User: The target is a SLAP domain-containing protein from Gracilibacillus, possibly just one domain of it: MQQLIFTEAWDRTISSQDRQRLETLFQQTKDTAHHDLSFTIVRIAVNHHNHLLVTVLIHNTSNQTIDLTCETIHLLSNKQFLSKLSITDPRLRLPTNTSMPWTFIFTDVTQPAEIDSSSMEMVTQA

The starting binder is this nanobody: QVQLVESGGGLVQPGGSLRLSCAASGFTLSDYYMAWFRQAPGKEREGVSWLYWFDGYTTYVDSVKDRFTISRHNANNTVYLQMNMLKPEDTAIYYCAAGSYDDLIYTASKVDYWGQGTQVTVSS

Predicted complex (target, then binder):
Amino acid sequence: MQQLIFTEAWDRTISSQDRQRLETLFQQTKDTAHHDLSFTIVRIAVNHHNHLLVTVLIHNTSNQTIDLTCETIHLLSNKQFLSKLSITDPRLRLPTNTSMPWTFIFTDVTQPAEIDSSSMEMVTQA
Amino acid sequence: QVQLVESGGGLVQPGGSLRLSCAASGFTLSDYYMAWFRQAPGKEREGVSWLYWFDGYTTYVDSVKDRFTISRHNANNTVYLQMNMLKPEDTAIYYCAAGSYDDLIYTASKVDYWGQGTQVTVSS
Repeated sequence: MQQLIFTEAWDRTISSQDRQRLETLFQQTKDTAHHDLSFTIVRIAVNHHNHLLVTVLIHNTSNQTIDLTCETIHLLSNKQFLSKLSITDPRLRLPTNTSMPWTFIFTDVTQPAEIDSSSMEMVTQA
Repeated sequence: QVQLVESGGGLVQPGGSLRLSCAASGFTLSDYYMAWFRQAPGKEREGVSWLYWFDGYTTYVDSVKDRFTISRHNANNTVYLQMNMLKPEDTAIYYCAAGSYDDLIYTASKVDYWGQGTQVTVSS
């Protein structure tokens, strides 16, 4: 019923080990969504430009296609606002009962290496 | 044992091209971010290009942007640096580097493994 899909870019570049890690996390989290659209944080990283990269599984557990270009994505730490993104990538259109990995890049987070990733959440603004 | 071995360096004229290779053994490249660094005579080692494990995300220092391309071939555990339109200031020893991911956070400036380096000389 719920399916995990990869874009072409992800499918071509991801290692078999990381694919298995994402499949395991998908099985563990696909049924725990509180909302029709939810995000499970997989990993964070800080690139050499001091930008925060947040890799998530995006879960659409609804009966409808969700187009993330209609959403503003909020990144929180300890329930407090860190950053936001407006989505323009047309690949972020998730069919019903579909989960997909994605990496979001936040360029305006101060001191991103000091953030406690265990307190981090990603949500859409209602 | 983990090893990174660079090859493909040499002497080239300004405006020319070289392709560097970095072969990894003892670990799977796709579990690491990969990078190229360089060190010119009398200068500190500086980052040049980075490649991350996920969707092929790459970045470059401004001085090489649009001239250099980092890429990875997972089947042969090798990362490449294609260098085009080479300039005398690109003369340096080029090092392949790998930085591991931790479970929660990693920083691209943390390098766990270095190669031995390969010399690139751009001179007429």

Where is the site?

Model: It spans a helical region around the target's Trp10 and Asp18, the strand from Val42 to Asn47, and neighbours such as His48 and Leu53. Numbering is sequential along each chain, with no antibody scheme. Every structure and outcome here is a computed prediction, untested by experiment.

User: The first candidate makes Thr28Ser in the binder's CDR1 and Asp55Glu in CDR2. What happens?

Model: The start has no reliable pose, so neither old residue has assignable contacts. The candidate far outperforms it in silico and becomes the current lead. Glu55 lies against the target's Ala9 and Trp10, hydrogen-bonds to Thr7, uses its backbone to bond with Thr13, and forms a salt bridge with Arg91. Ser28 makes no lasting contact, so glutamate's extra reach is the likelier cause, though neither replacement is tested alone.

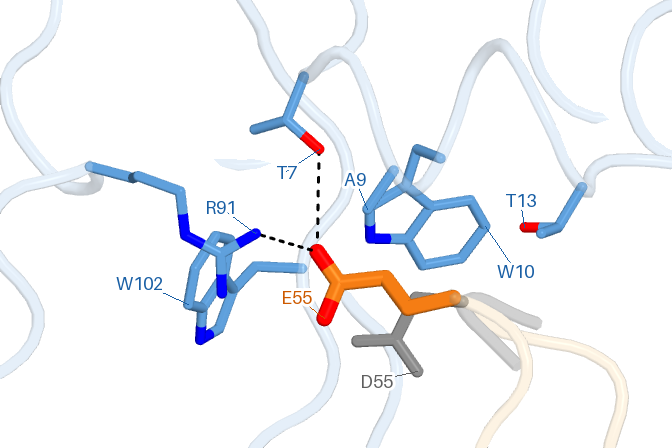
Asp55Glu near the target's Thr7, Trp10 and Arg91, with the old side chain gray, the new one orange and target residues blue. Dashes in these pictures mark polar contacts in a single prediction; the text counts only contacts that most of the models share.

User: What about Tyr52Phe and Tyr57Trp in CDR2?

Model: Tyr52 rests on the target's Asn47 and Leu53, while Tyr57 hydrogen-bonds to Asn47 and touches Leu53 and Ile105. The pair underperforms badly in silico, leaving no credible pose. Both hydroxyls disappear and one ring grows, which may spoil the fit around Asn47.

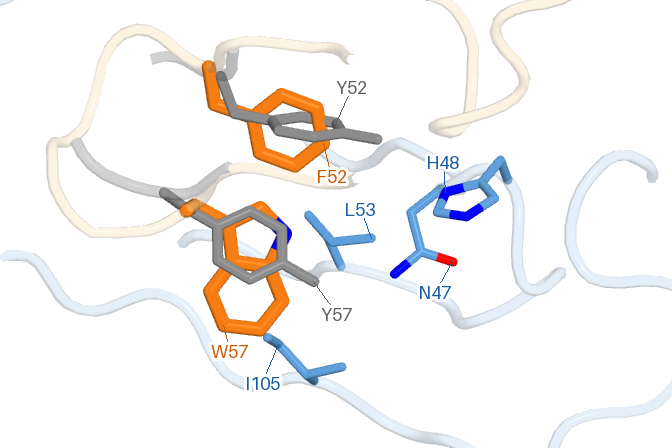
Tyr52Phe and Tyr57Trp overlaid on the earlier pose, by the target's Asn47 and Leu53.

User: And Glu55His with Leu104Gly in CDR3?

Model: Glu55 holds the target's Thr7, Trp10 and Arg91 region, and Leu104 covers its Ala45 and Val46. In silico this underperforms by a wide margin, with no dependable placement. Histidine lacks the negative charge and glycine has no side chain to bury, so either could be responsible.

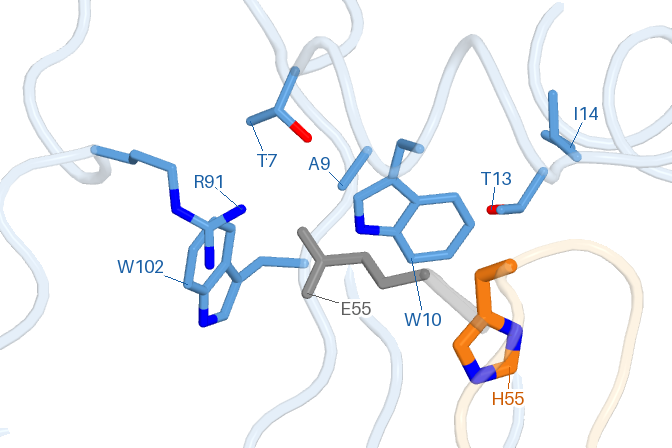
Glu55His overlaid on the earlier pose, near the target's Thr7, Trp10 and Arg91.

User: How do Ile105Gly and Tyr106Leu fare in CDR3?

Model: The binder's Ile105 has no stable contact, whereas Tyr106 lies along the target's Val46, Asn47 and His48. This candidate outperforms the current lead in silico and replaces it. Both new residues merely graze Val46, so contacts do not explain the gain. Glycine may let the loop bend more comfortably.

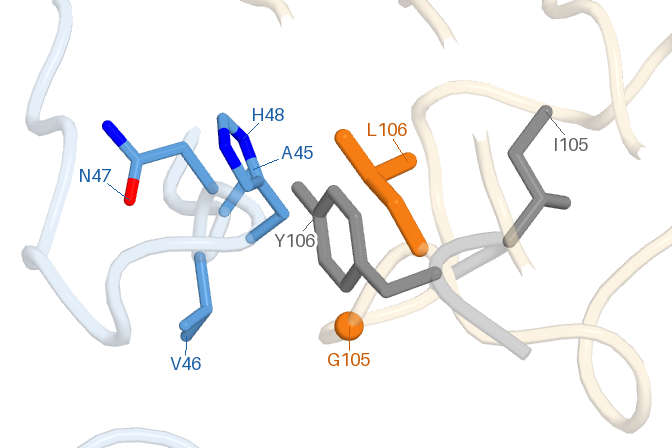
Ile105Gly and Tyr106Leu beside the target's Val46, Asn47 and His48.

User: What follows from Asp31Leu in CDR1 with Leu106Phe?

Model: Asp31 leans on the target's Gln17, and Leu106 brushes Val46. The result underperforms heavily in silico. The binder shifts: Leu31 finds no regular partner and Phe106 only skims the target's Ile44. Despite new contacts elsewhere, the binder's Trp53 leaves the target's Arg43, Ala45 and Leu53. Leucine may be ill suited to the polar surface near Gln17.

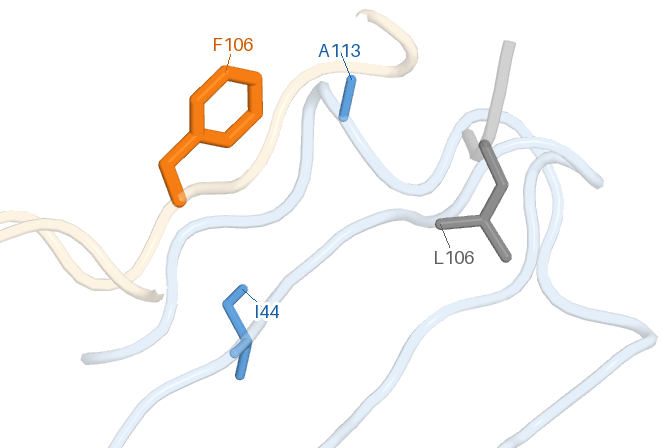
Leu106Phe near the target's Ile44 and Ala113, with the old binder overlaid on the new pose.

User: Suppose Ser30Gly, Asp31Glu, Glu55Arg and Leu106Phe come together?

Model: Ser30 grazes the target's Ser15, Asp31 meets Gln17, Glu55 pairs with Arg91, and Leu106 brushes Val46. The combination strongly underperforms in silico and yields no trustworthy pose. Placing arginine near the target's Arg91 could turn attraction into repulsion, but the other replacements may contribute.

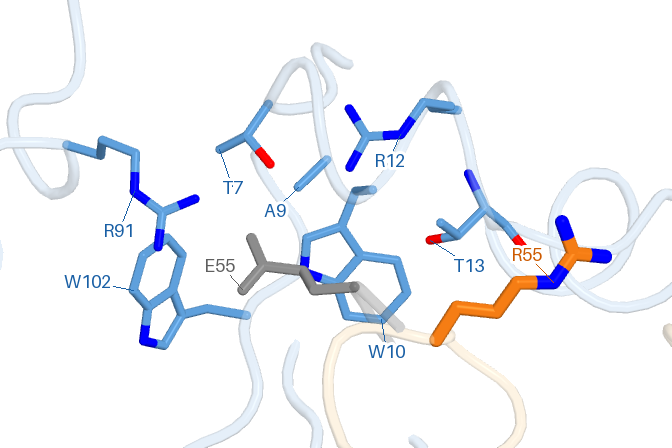
Glu55Arg overlaid on the earlier pose, near the target's Trp10, Arg12 and Arg91.

User: What of Glu55Asp, Asp103Lys, Leu104Gly and Gly105Tyr?

Model: Glu55 reaches the target's Thr7 and Arg91, Asp103 has no fixed partner, Leu104 now sits on Ile44, and Gly105 skims Val46. This set underperforms sharply in silico. In a shifted pose, Asp55 touches the target's Trp10 and hydrogen-bonds to Thr103. Lys103 stays unengaged, Gly104 grazes Val46, and Tyr105 covers Val46 and Asn47. The binder's Trp53 and Phe54 both leave the target's Leu53, so the shorter side chains at 55 and 104 may fail to hold the arrangement.

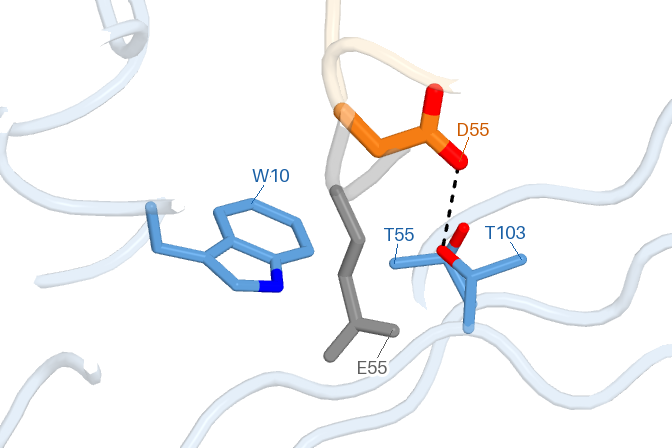
Glu55Asp by the target's Trp10, Thr55 and Thr103, with the old binder overlaid on the new pose.

User: How about Leu29Phe, Ser30Gly, Asp103Ser and Leu106Tyr?

Model: Leu29 and Asp103 lack steady contacts, while Ser30 and Leu106 lightly touch the target's Ser15 and Val46, respectively. Here the candidate greatly outperforms the current lead in silico, and all four replacements carry forward. The restored Tyr106 lies across the target's Val46, Asn47, His48 and Asn50, hydrogen-bonding to the last. Gly30's backbone bonds to Asp18 and Arg43, Phe29 brushes Asp18, and Ser103 stays free.

The binder's Asp31 also gains a salt bridge to the target's Arg43, and Tyr52 bonds to the backbone of Val46, although Trp53 gives up some contacts. A closer CDR1 and a polar aromatic at 106 plausibly help, but the credit cannot be divided.

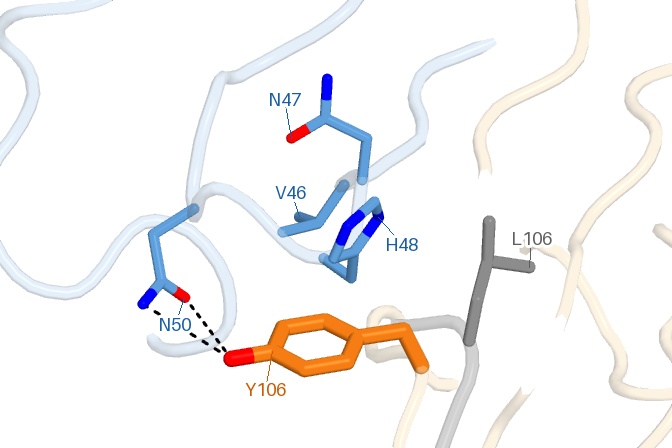
Leu106Tyr beside the target's Val46, Asn47, His48 and Asn50.

User: What do Ser28Asp, Phe29Trp, Asp31Gly and Gly105Gln do?

Model: Ser28 skims the target's Gln17, Asp18 and Arg21, Phe29 grazes Asp18, Asp31 forms salt bridges with Arg21 and Arg43, and Gly105 brushes Val46. Together they underperform severely in silico. The pose moves, with Asp28 near the target's Ser15 and Ser16, and Trp29 on Thr13 and backbone-bonded to Ser15. Gln105 still just touches Val46. Gly31 contacts nothing steadily and Gly30 loses Asp18, suggesting that CDR1 has lost its anchorage.

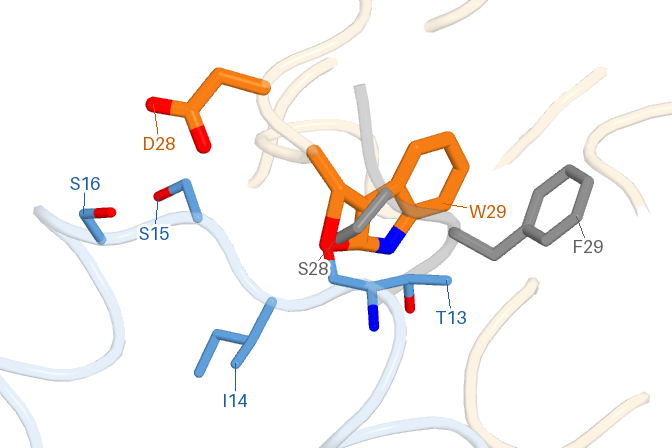
Ser28Asp and Phe29Trp near the target's Thr13, Ser15 and Ser16, with the old binder overlaid on the new pose.

User: And Ser28Arg, Trp53Val, Phe54Trp and Tyr106Asp?

Model: Ser28 is peripheral, but Trp53 nestles among the target's Trp10, Asp18, Leu22, Val42, Arg43 and Thr55. Phe54 touches Trp10, Leu53 and Thr103, and Tyr106 covers the stretch from Val46 to Asn50. This candidate underperforms drastically in silico, with no reliable pose. Losing the large rings at 53 and 106 probably removes much of the buried surface.

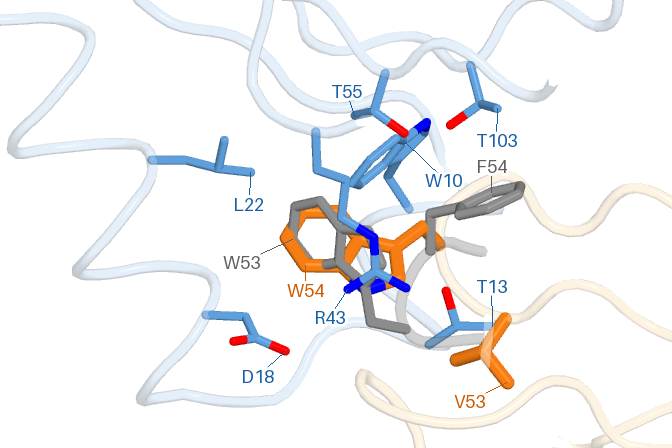
Trp53Val and Phe54Trp near the target's Trp10, Leu22 and Arg43.

User: What happens with Ser28Tyr and Asp31Gln?

Model: Ser28 lies lightly by the target's Gln17, and Asp31 pairs with Arg21 and Arg43. In silico, the pair markedly underperforms. Tyr28 settles on Gln17, but Gln31 only grazes Arg43. The binder's Gly30 loses its bond to the target's Asp18, and Trp53 leaves Leu22. A neutral amide cannot form salt bridges, which likely matters, though tyrosine's bulk could also displace the loop.

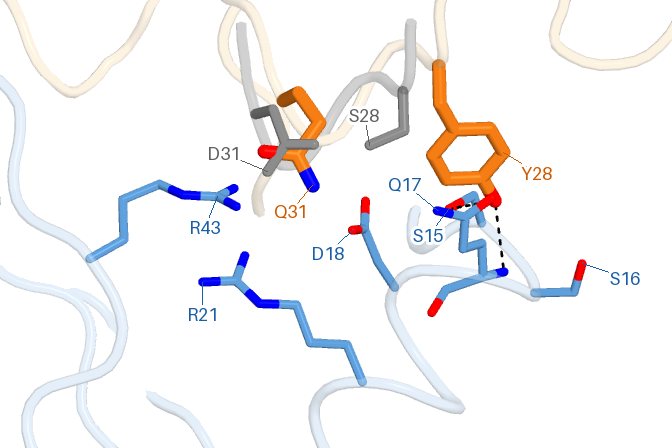
Ser28Tyr and Asp31Gln near the target's Gln17, Arg21 and Arg43.

User: How does Trp53Asp with Tyr106His compare?

Model: Trp53 fills the space between the target's Trp10, Leu22 and Arg43, and Tyr106 hydrogen-bonds to Asn50. The candidate underperforms the current lead by far in silico. Asp53 bonds to the target's Ser15 but sits near the like-charged Asp18, while His106 retains only Asn47 and His48. The binder's Glu55 regains the target's Arg91, yet Asp31 loses Arg43. Lost packing and charge repulsion are plausible causes.

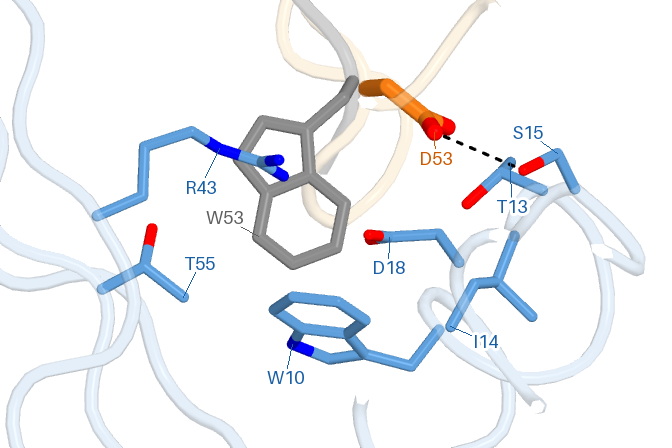
Trp53Asp near the target's Ser15, Asp18 and Arg43.

User: What about Gly30His with Trp50Tyr in CDR2?

Model: Gly30's backbone bonds to the target's Asp18 and Arg43, and Trp50 rests on His48. These replacements underperform steeply in silico, and no convincing pose emerges. Histidine may crowd the close backbone approach, or the smaller ring at 50 may support His48 less well.

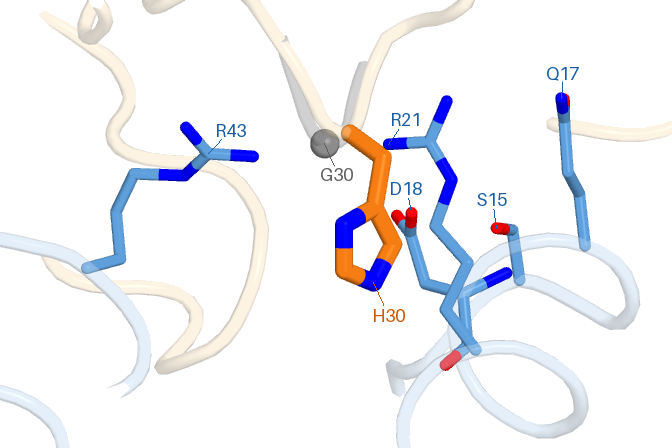
Gly30His overlaid on the earlier pose, by the target's Asp18, Arg21 and Arg43.

User: And Tyr52Leu with Tyr101Arg in CDR3?

Model: Tyr52 touches the target's Ala45, Asn47 and Leu53 and bonds to Val46's backbone, while Tyr101 lies on Arg43 and Ala45. The variant underperforms badly in silico and cannot be placed with confidence. Two flat rings leave the strand, and the added positive charge may repel the target's Arg43.

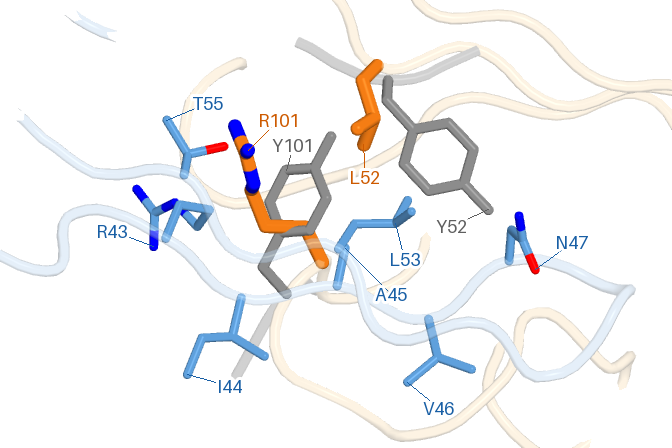
Tyr52Leu and Tyr101Arg overlaid on the earlier pose, along the target's Arg43, Ala45 and Val46.

User: What comes of Glu55Leu and Gly56Tyr in CDR2?

Model: Glu55 now lies against the target's Ala9 and Trp10, hydrogen-bonding to the latter, and Gly56 skims Thr13. They underperform by a large margin in silico. Tyr56 takes over Ala9, Trp10 and Thr13, while Leu55 moves to the target's Arg43, Leu53 and Thr103, bonding to the last through its backbone. The binder's Phe54 moves toward the target's Leu22, and Trp53 loses Trp10. The new contacts seem to come at the cost of a better loop arrangement.

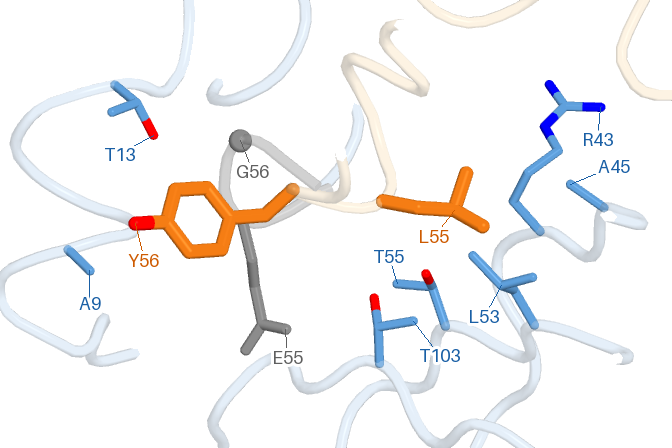
Glu55Leu and Gly56Tyr near the target's Ala9, Thr13 and Leu53, with the old binder overlaid on the new pose.

User: How do Tyr52Phe and Leu104Tyr do?

Model: Tyr52 bonds to the backbone of the target's Val46, and Leu104 fits against Ile44, Ala45, Val46 and Ala113. In silico the pair underperforms substantially. Phe52 keeps Ala45 and Asn47 but loses that bond and Leu53. Tyr104 retains only Val46 and Ala113, and the binder's Tyr106 stops bonding to the target's Asn50. The missing hydroxyl and a poorer fit at 104 may both count.

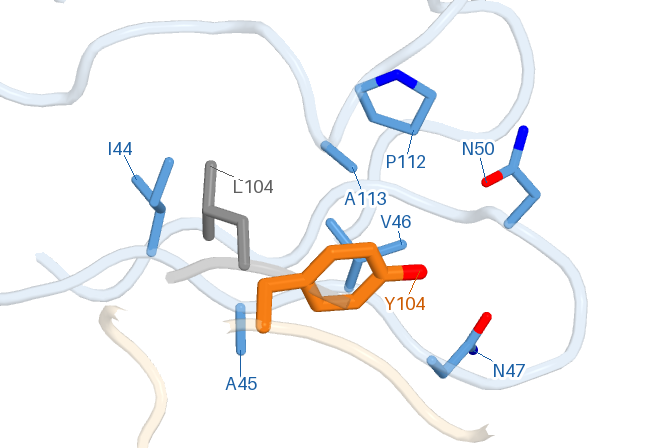
Leu104Tyr near the target's Ile44, Val46 and Ala113.

User: And Trp50Tyr with Gly105Asn?

Model: Trp50 contacts the target's His48, and Gly105 brushes Val46. This candidate heavily underperforms in silico, without a dependable pose. Both candidates carrying Trp50Tyr fare this way, which casts suspicion on it, but each also replaces a glycine that may be needed for fit.

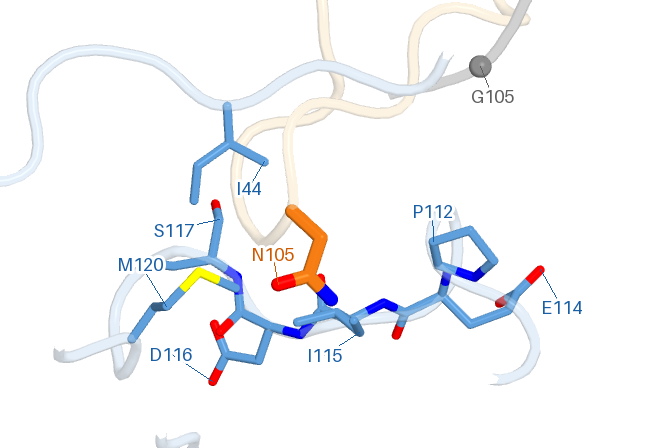
Gly105Asn overlaid on the earlier pose, near the target's Ile44, Pro112 and Ile115.

User: Which design is best overall?

Model: The eighth candidate, which far outperforms the start in silico and has a confidently predicted interface. It carries Thr28Ser, Leu29Phe, Ser30Gly, Asp55Glu, Asp103Ser and Ile105Gly: QVQLVESGGGLVQPGGSLRLSCAASGFSFGDYYMAWFRQAPGKEREGVSWLYWFEGYTTYVDSVKDRFTISRHNANNTVYLQMNMLKPEDTAIYYCAAGSYDSLGYTASKVDYWGQGTQVTVSS

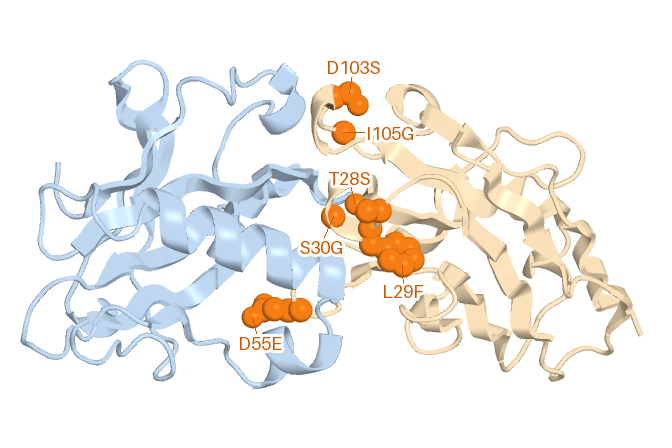
The final complex, with the target pale blue, the binder pale orange and side chains that differ from the start as orange spheres.

User: What does this target want from a binder?

Model: The predictions favor an aromatic CDR2, with Trp53 and Phe54 against the target's Trp10, Tyr52 and Tyr57 around its Asn47, and Trp50 on its His48. Along the target's strand they favor Tyr101 over Arg43, an aliphatic Leu104 by Ile44, and Tyr106 reaching Asn50. Acidic side chains suit binder positions 31, facing the target's Arg21 and Arg43, and 55, where glutamate meets its Trp10. Glycine suits 30, 56 and 105. The framework adds hydrogen bonds, from Tyr60 to the target's His48 and from Arg72 and Asn74 to Thr13's backbone.

The predictions argue against removing those acids, shrinking the rings, dropping tyrosine hydroxyls, crowding the glycines, or placing like charges near the target's Asp18 and Arg43. Because every candidate combines replacements, each of these preferences remains an inference.